A tryptophan sits on one of the strands that make up this site on CoA pyrophosphatase from Alteromonadaceae, among other aromatic side chains and beside loops carrying histidines and basic residues. Facing it is a 63-residue minibinder. All structures and binding effects described here come from computation and are not experimental findings.

Target sequence: MQKAEFLARFHSAPPLQPVPDHPLRKSGRSAAVLIPVVTHSNAISVLFTERAKHLKHHPGQVSFPGGKHEPDDPSLAHTAKREAWEEIALPDSHISIIGQLPPYRTISGFAMTAFVATVEPGFTLIPDGNEVSNTFEVPLSYLIKPEHYQTEYITRAGHTYPVYFIPWQDKMIWGATAALMNSLASIFTDNA

Starting binder: MQVKKGNFTARIERDKKGILIAVVYKKGEEIAVLSLKKNQGMPDEQKRTVLHSLADDFKELLE

The two are predicted to dock like this:
Amino acid sequence: MQKAEFLARFHSAPPLQPVPDHPLRKSGRSAAVLIPVVTHSNAISVLFTERAKHLKHHPGQVSFPGGKHEPDDPSLAHTAKREAWEEIALPDSHISIIGQLPPYRTISGFAMTAFVATVEPGFTLIPDGNEVSNTFEVPLSYLIKPEHYQTEYITRAGHTYPVYFIPWQDKMIWGATAALMNSLASIFTDNA
Amino acid sequence: MQVKKGNFTARIERDKKGILIAVVYKKGEEIAVLSLKKNQGMPDEQKRTVLHSLADDFKELLE
């Protein structure tokens, strides 16, 4: 799939339905992530970060660039771009936000808004060694195939909550990142 | 492995079928069990990391 087809499919898609998520125990704290769709001339891929392994919570977890809304952020879209710059030095000049997904409520208590963006190639990433240890790209052709998705369920007090997983090589994309990717991937799933 | 936060602790252990689970306690009483039943092919080290992270997030949800 090339850039023009991706944009046509994304913009012509009906409104996405929220994926099953987790009820918030209070009004949510806001977070934003950028879903960076890198538009290579031969193929489209999605860019991910990997948390530094020395971190206490979620060491080595695969994520999209992003973080908490800060008081000085004029919008959640700004939050997503600021975090992408801070975490991996993804230059704003390469980013074109084309839309957003329905908010996803995380187990950790955030209402997460994901901004889908095309990213022009030709950038050099510099992971922040304190928060991010690595970046990698996964072909969109892999991420749109339902057979690459797994759902586990956790049960508490008679309620069942989903946790999503996407294995890729030696990586495991899971949790909110996998849920958001599942939501984007639904645009391209054909039931022929 | 044991994780503590506030009034909650969690233990990673194996159930009767050998499946890795996280058991969450409040003041010594079992209140939840978290499992990765369908991810049988995931290496045990990765399962433990996921279960530990889920247990931490789950305790945040309860507080």

At the start, binder residues 34 to 42 run past target Glu152, Ile154 and Phe165, and the binder's helix lies across target Trp174 and reaches Arg156. Each round makes replacements in the binder and is compared with the reference, the best design so far, initially the starting one.

## Round 1: position 63

Q: What does p.Glu63Pro do at the binder's C-terminus?

A: It is predicted to leave binding essentially unchanged. Neither glutamate nor proline keeps a steady contact with the target, so losing the charge and stiffening the backbone here probably matter little. The reference stays.

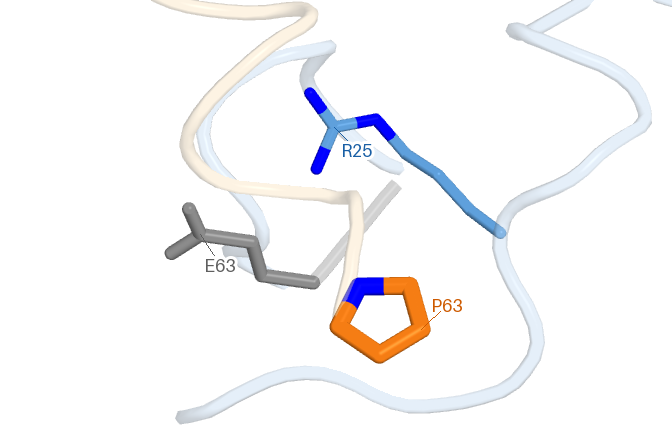
The p.Glu63Pro replacement near target Arg25, with the old side chain gray, the new one orange and target residues blue. Throughout, dashed lines are the polar contacts of just the one model drawn; only those that persist from model to model count as bonds in the text.

## Round 2: positions 34, 38 and 58

Q: How do p.Leu34Phe, p.Lys38Ser and p.Phe58Leu fare together?

A: There is no clear predicted gain or loss, although the binder shifts. Strand residue 34 moves from target Ile154 to Arg156, while the smaller Leu58 in the helix leaves Ile154 and only grazes Arg156. Ser38 hydrogen-bonds to target Glu152, but binder Lys37 and Asn39 each lose a hydrogen bond to it, and Asn39 leaves target Phe165. The new arrangement seems an even trade and is not kept.

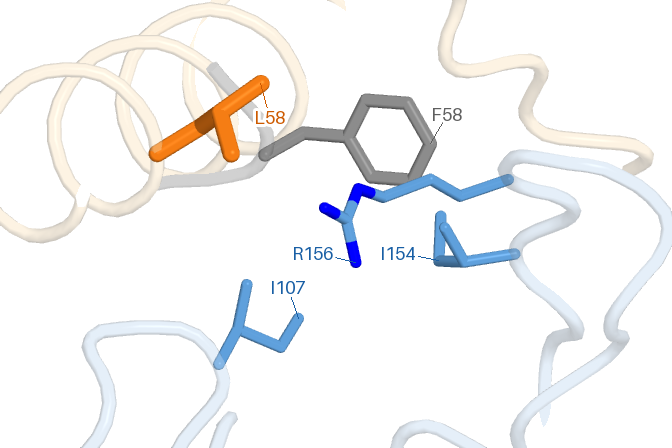
The p.Phe58Leu replacement with target Ile107, Ile154 and Arg156.

## Round 3: positions 61 and 62

Q: What follows from p.Leu61Phe and p.Leu62Val, where the helix ends?

A: Predicted binding stays about level. Leu61 only brushes target Arg25 and Ile107, and Leu62 rests against Arg156; neither new residue holds a steady contact. The packing of Leu62 therefore looks dispensable. The reference is unchanged.

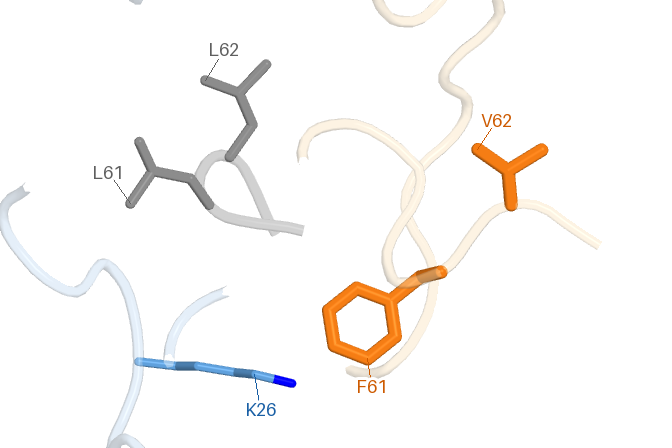
The p.Leu61Phe and p.Leu62Val replacements near target Lys26, with the old binder laid onto the new pose.

## Round 4: positions 34, 39 and 62

Q: What about p.Leu34Asp, p.Asn39Tyr and p.Leu62Phe?

A: The set is predicted to weaken binding, and is dropped. In the reference, Leu34 lies on target Ile154, Leu62 on Arg156, and loop residue Asn39 hydrogen-bonds to Glu152 while touching Gln150 and Phe165. The variant cannot be placed reliably. A charge against isoleucine or a bulky ring replacing the amide could be costly, but the effects cannot be separated.

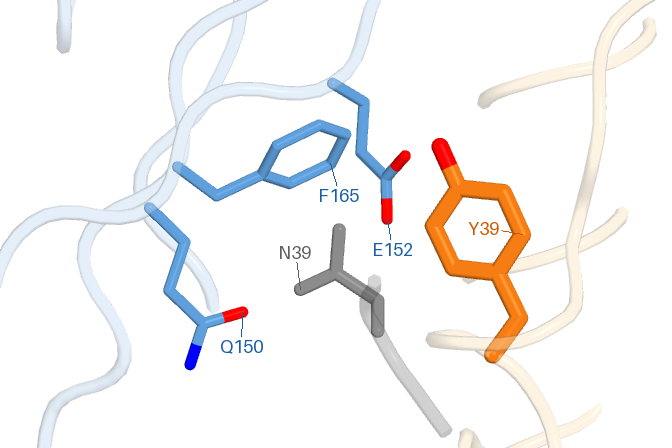
The p.Asn39Tyr replacement with target Gln150, Glu152 and Phe165, the variant laid onto the earlier pose.

## Round 5: positions 46 and 63

Q: How does the complex respond to p.Gln46Ser with p.Glu63Ile?

A: With a predicted loss, and no dependable binding geometry. Gln46 in the helix lies against target Met172, which serine may be too short to reach. Glu63 has no lasting contact, making position 46 the likelier cause, though unproven. Neither replacement is kept.

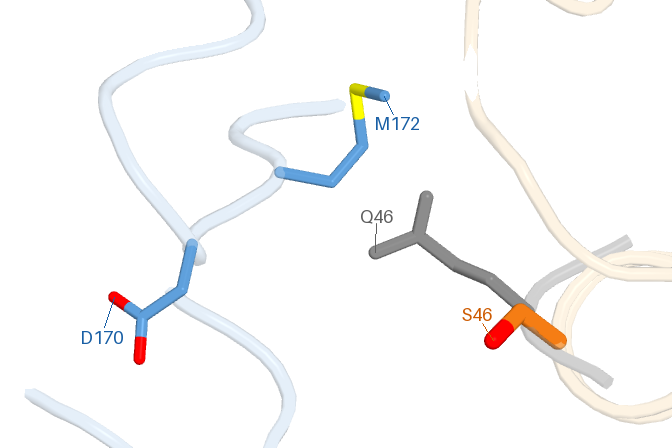
The p.Gln46Ser replacement with target Asp170 and Met172.

## Round 6: positions 39, 50 and 61

Q: What comes of combining p.Asn39Gln, p.Val50Ile and p.Leu61Phe?

A: They are predicted to stabilize the complex, and all three enter the reference. The longer Gln39 keeps its hydrogen bonding to target Glu152 and extends it to Gln150. Ile50 brings an extra carbon to the target rings that valine already touches, Phe165 and Trp174. Phe61, unlike in round 3, settles against target Pro23, Arg25, Ile107 and Arg156, while binder Gln46 leaves target Met172. No single replacement can take the credit.

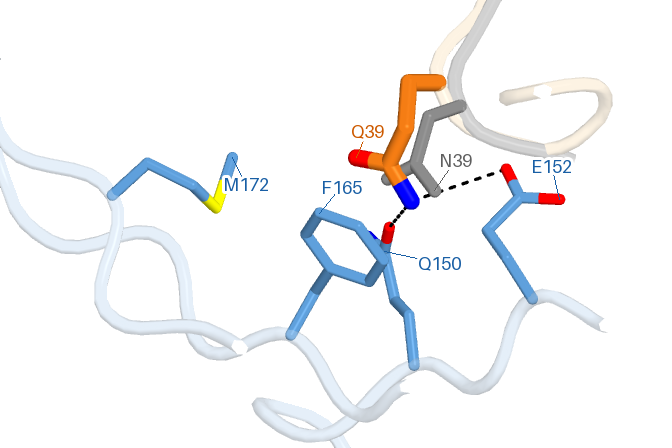
The p.Asn39Gln replacement with target Gln150, Glu152, Phe165 and Met172.

## Round 7: positions 53, 57 and 60

Q: What happens along the helix with p.Ser53Val, p.Asp57Met and p.Glu60Ser?

A: A predicted loss follows, so the reference stands. Ser53 sits against target His58 and Trp174, Asp57 hydrogen-bonds to His58 beside Ile107 and Ser108, and Glu60 skims Arg29 and Ser108. The variant's position is uncertain. Branching at 53 or a long side chain at 57 might crowd this stretch.

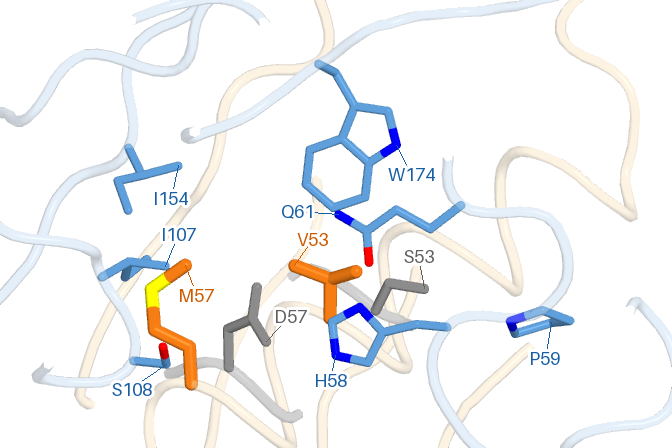
The p.Asp57Met and p.Ser53Val replacements with target His58, Ile107 and Trp174, the variant laid onto the earlier pose.

## Round 8: positions 36 and 54

Q: What is the effect of p.Leu36Ala and p.Leu54Met?

A: The pair is predicted to destabilize the complex greatly, and is discarded. Loop residue Leu36 covers target Glu152 and Phe165, and helix residue Leu54 meets Trp174. No trustworthy arrangement emerges for the variant. Alanine gives up most of a nonpolar side chain, and flexible methionine may fit less well than leucine.

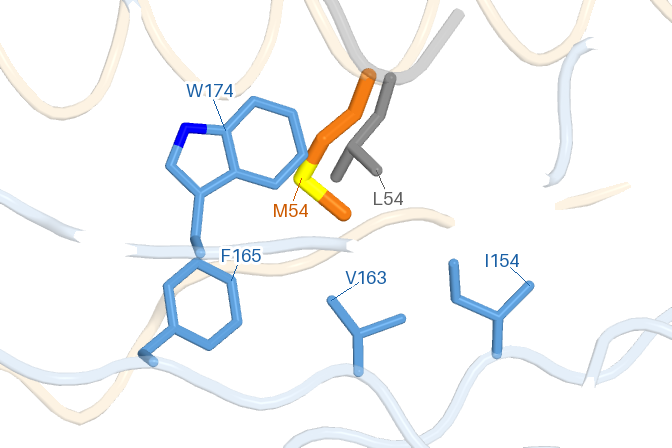
The p.Leu54Met replacement with target Ile154, Val163, Phe165 and Trp174.

## Round 9: positions 36 and 54

Q: And if those leucines change by p.Leu36Ile and p.Leu54Gly?

A: The predicted loss is large, with no reliable placement, and the leucines stay. Isoleucine keeps the bulk facing target Phe165 but branches nearer the backbone. Glycine removes the side chain facing target Trp174 and tends to loosen helices. Either could be responsible.

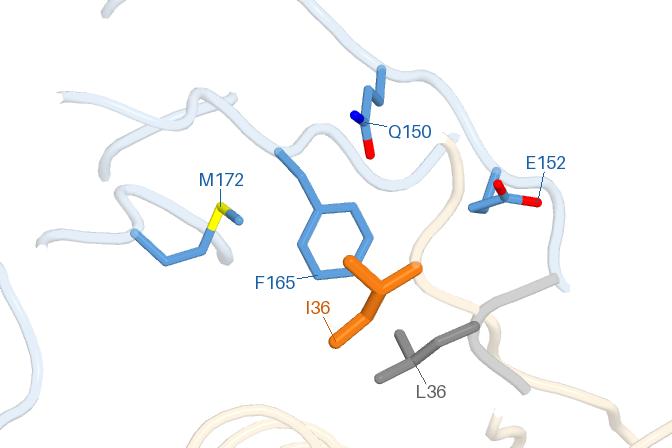
The p.Leu36Ile replacement with target Gln150, Glu152, Phe165 and Met172.

## Round 10: position 61

Q: What does p.Phe61Leu, restoring the starting residue, do by itself?

A: It makes no appreciable difference to predicted binding. The ring's packing on target Pro23, Arg25, Ile107 and Arg156 gives way to a backbone hydrogen bond with Arg25. This suggests that the predicted gain in round 6 owes more to Gln39, Ile50 or both. The reference retains Phe61.

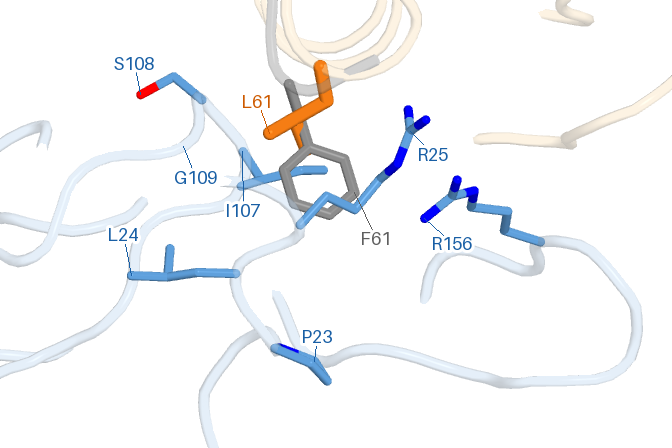
The p.Phe61Leu replacement with target Pro23, Arg25, Ile107 and Arg156.

## Round 11: position 38

Q: How does p.Lys38Arg play out in the loop?

A: The complex is predicted to be about as stable as before. Arginine preserves lysine's packing and backbone hydrogen bond with target Glu152 and adds a bond to the backbone of Thr151, while binder Thr49 leaves target Pro59. An added hydrogen bond need not pay, perhaps because water can serve equally well. Lys38 stays.

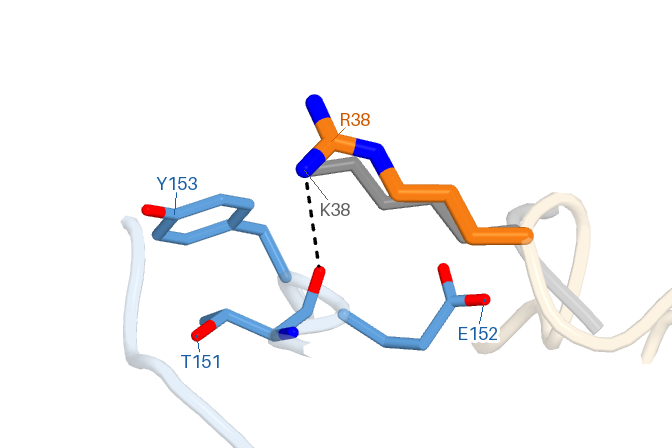
The p.Lys38Arg replacement with target Thr151, Glu152 and Tyr153.

## Round 12: positions 37, 42 and 62

Q: Where do p.Lys37Glu, p.Met42His and p.Leu62Ile lead?

A: To a predicted loss, without a convincing docked structure, so none is adopted. In the reference, the backbones of Lys37 and Leu62 hydrogen-bond to target Glu152 and Arg25 respectively, and loop residue Met42 lies on target Met172. Glu37 might repel Glu152, and polar histidine may be a poorer partner for methionine.

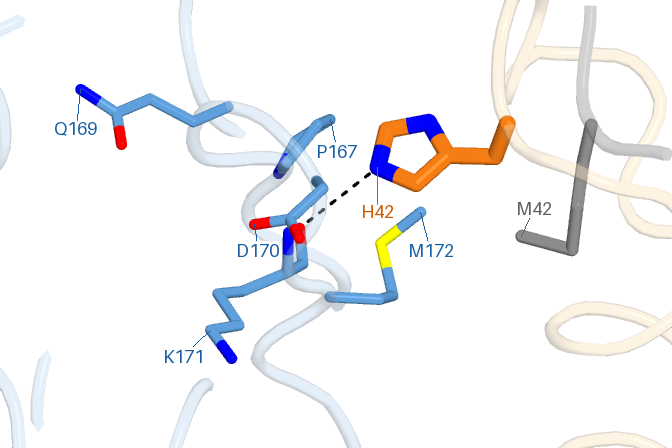
The p.Met42His replacement with target Pro167, Asp170, Lys171 and Met172.

## Round 13: positions 33 and 54

Q: What results from p.Val33Ile with p.Leu54Glu?

A: These are predicted to weaken binding severely, and are set aside; the variant's pose is unresolved. Strand residue Val33 pairs with target Thr155 through its backbone, which isoleucine should also manage. Suspicion falls on Glu54, a charge where leucine meets target Trp174. Every variant lacking Leu54 shows a large predicted loss, though each carries a second replacement.

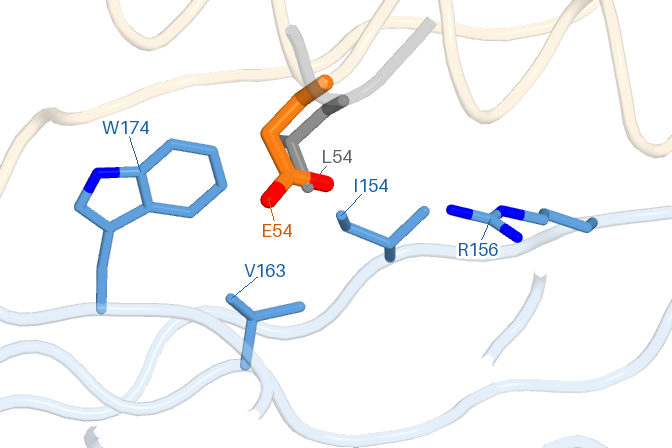
The p.Leu54Glu replacement with target Ile154, Arg156, Val163 and Trp174.

## Round 14: positions 60 and 61

Q: What do p.Glu60Thr and p.Phe61Asp bring to the end of the helix?

A: A predicted gain, and both join the reference. Glu60 only skims target Arg29 and Ser108, whereas Thr60 hydrogen-bonds through its backbone to Arg156. Asp61 gives up the ring's packing and lightly touches target Arg25 and Arg156, whose positive charges may suit it. Binder Phe58 gains a backbone bond to target Arg156 and contact with Tyr161, while binder Thr49 and Asp57 leave target Pro59 and Ser108. A better seating around Arg156 is plausible, but neither replacement is tested alone.

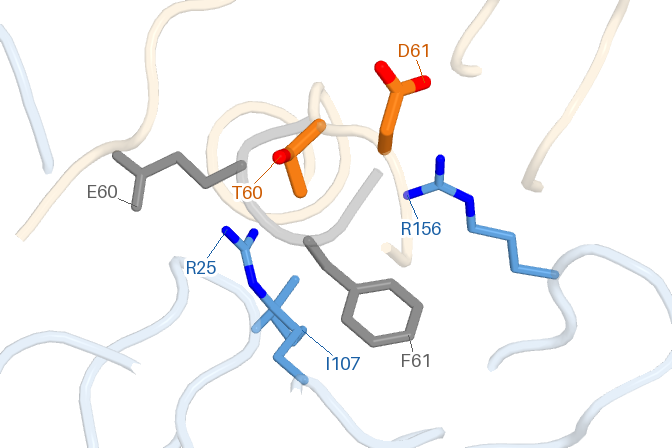
The p.Phe61Asp and p.Glu60Thr replacements with target Arg25, Ile107 and Arg156, the old binder laid onto the new pose.

## Round 15: position 57

Q: What does p.Asp57Val do in the helix?

A: It is predicted to strengthen binding greatly, and is kept. Valine gives up aspartate's hydrogen bond to target His58 but still lies against Ile107, probably sparing the cost of shielding a charge from water. Its compactness may matter too, since the round 7 variant containing Met57 shows a predicted loss.

Elsewhere, binder Lys5 bonds to the backbone of target Lys56, binder Val33 pairs with target Thr155, and binder Leu34 reaches target Val163. Binder Lys38 loses its bond to target Thr151 and its packing on Glu152, and binder Ser53 stops packing against target His58.

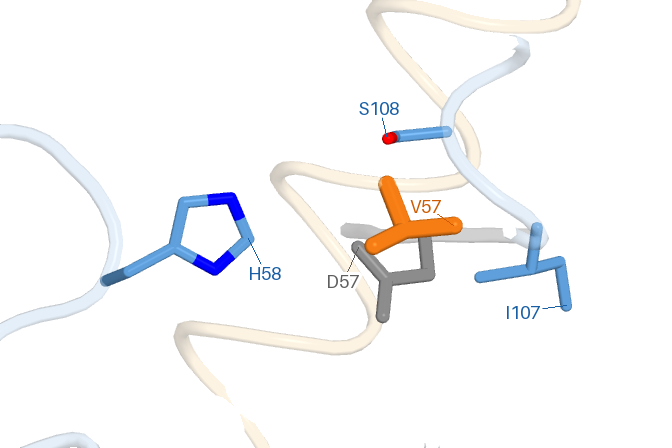
The p.Asp57Val replacement with target His58, Ile107 and Ser108.

## The resulting design

The best design overall carries p.Asn39Gln, p.Val50Ile, p.Asp57Val, p.Glu60Thr and p.Phe61Asp (leucine at the start). It shows a large predicted gain over the starting binder, with a confidently modelled interface.

Final binder: MQVKKGNFTARIERDKKGILIAVVYKKGEEIAVLSLKKQQGMPDEQKRTILHSLADVFKTDLE

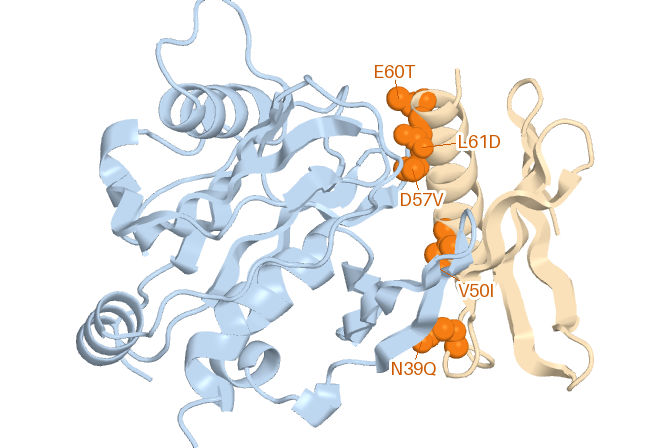
The final complex, with the target pale blue, the binder pale orange and side chains differing from the start as orange spheres.

## What this target wants

The predictions favor a binder strand that pairs, through Val33 and Ser35, with target Thr155 and Tyr153, followed by a loop offering backbone hydrogen bonds to Glu152. A glutamine at binder position 39 can bridge target Gln150 and Glu152.

They also favor nonpolar side chains over the target's hydrophobic patch: binder Leu34 on Ile154 and Val163, Leu36 on Phe165, Met42 on Phe165 and Met172, Ile50 on Phe165 and Trp174, and Phe58 on Ile154 and Arg156. The clearest single lesson is compact, uncharged valine at binder position 57, against target Ile107. Leu54 appears worth keeping, although it is not among the final contacts and may partly support the binder's own fold.

Polar groups suit the margins: binder Ser53 bonds to target His58 and Gln61, binder Asp56 to target His57 and His58, and binder Asp61 forms a salt bridge with target Arg156. Binder positions 38, 62 and 63 seem more tolerant.

Judging from combined replacements, the predictions disfavor acids at binder positions 34, 37 and 54, a large ring at 39, a shortened side chain at 46, and changes to Leu36 and Leu54 together.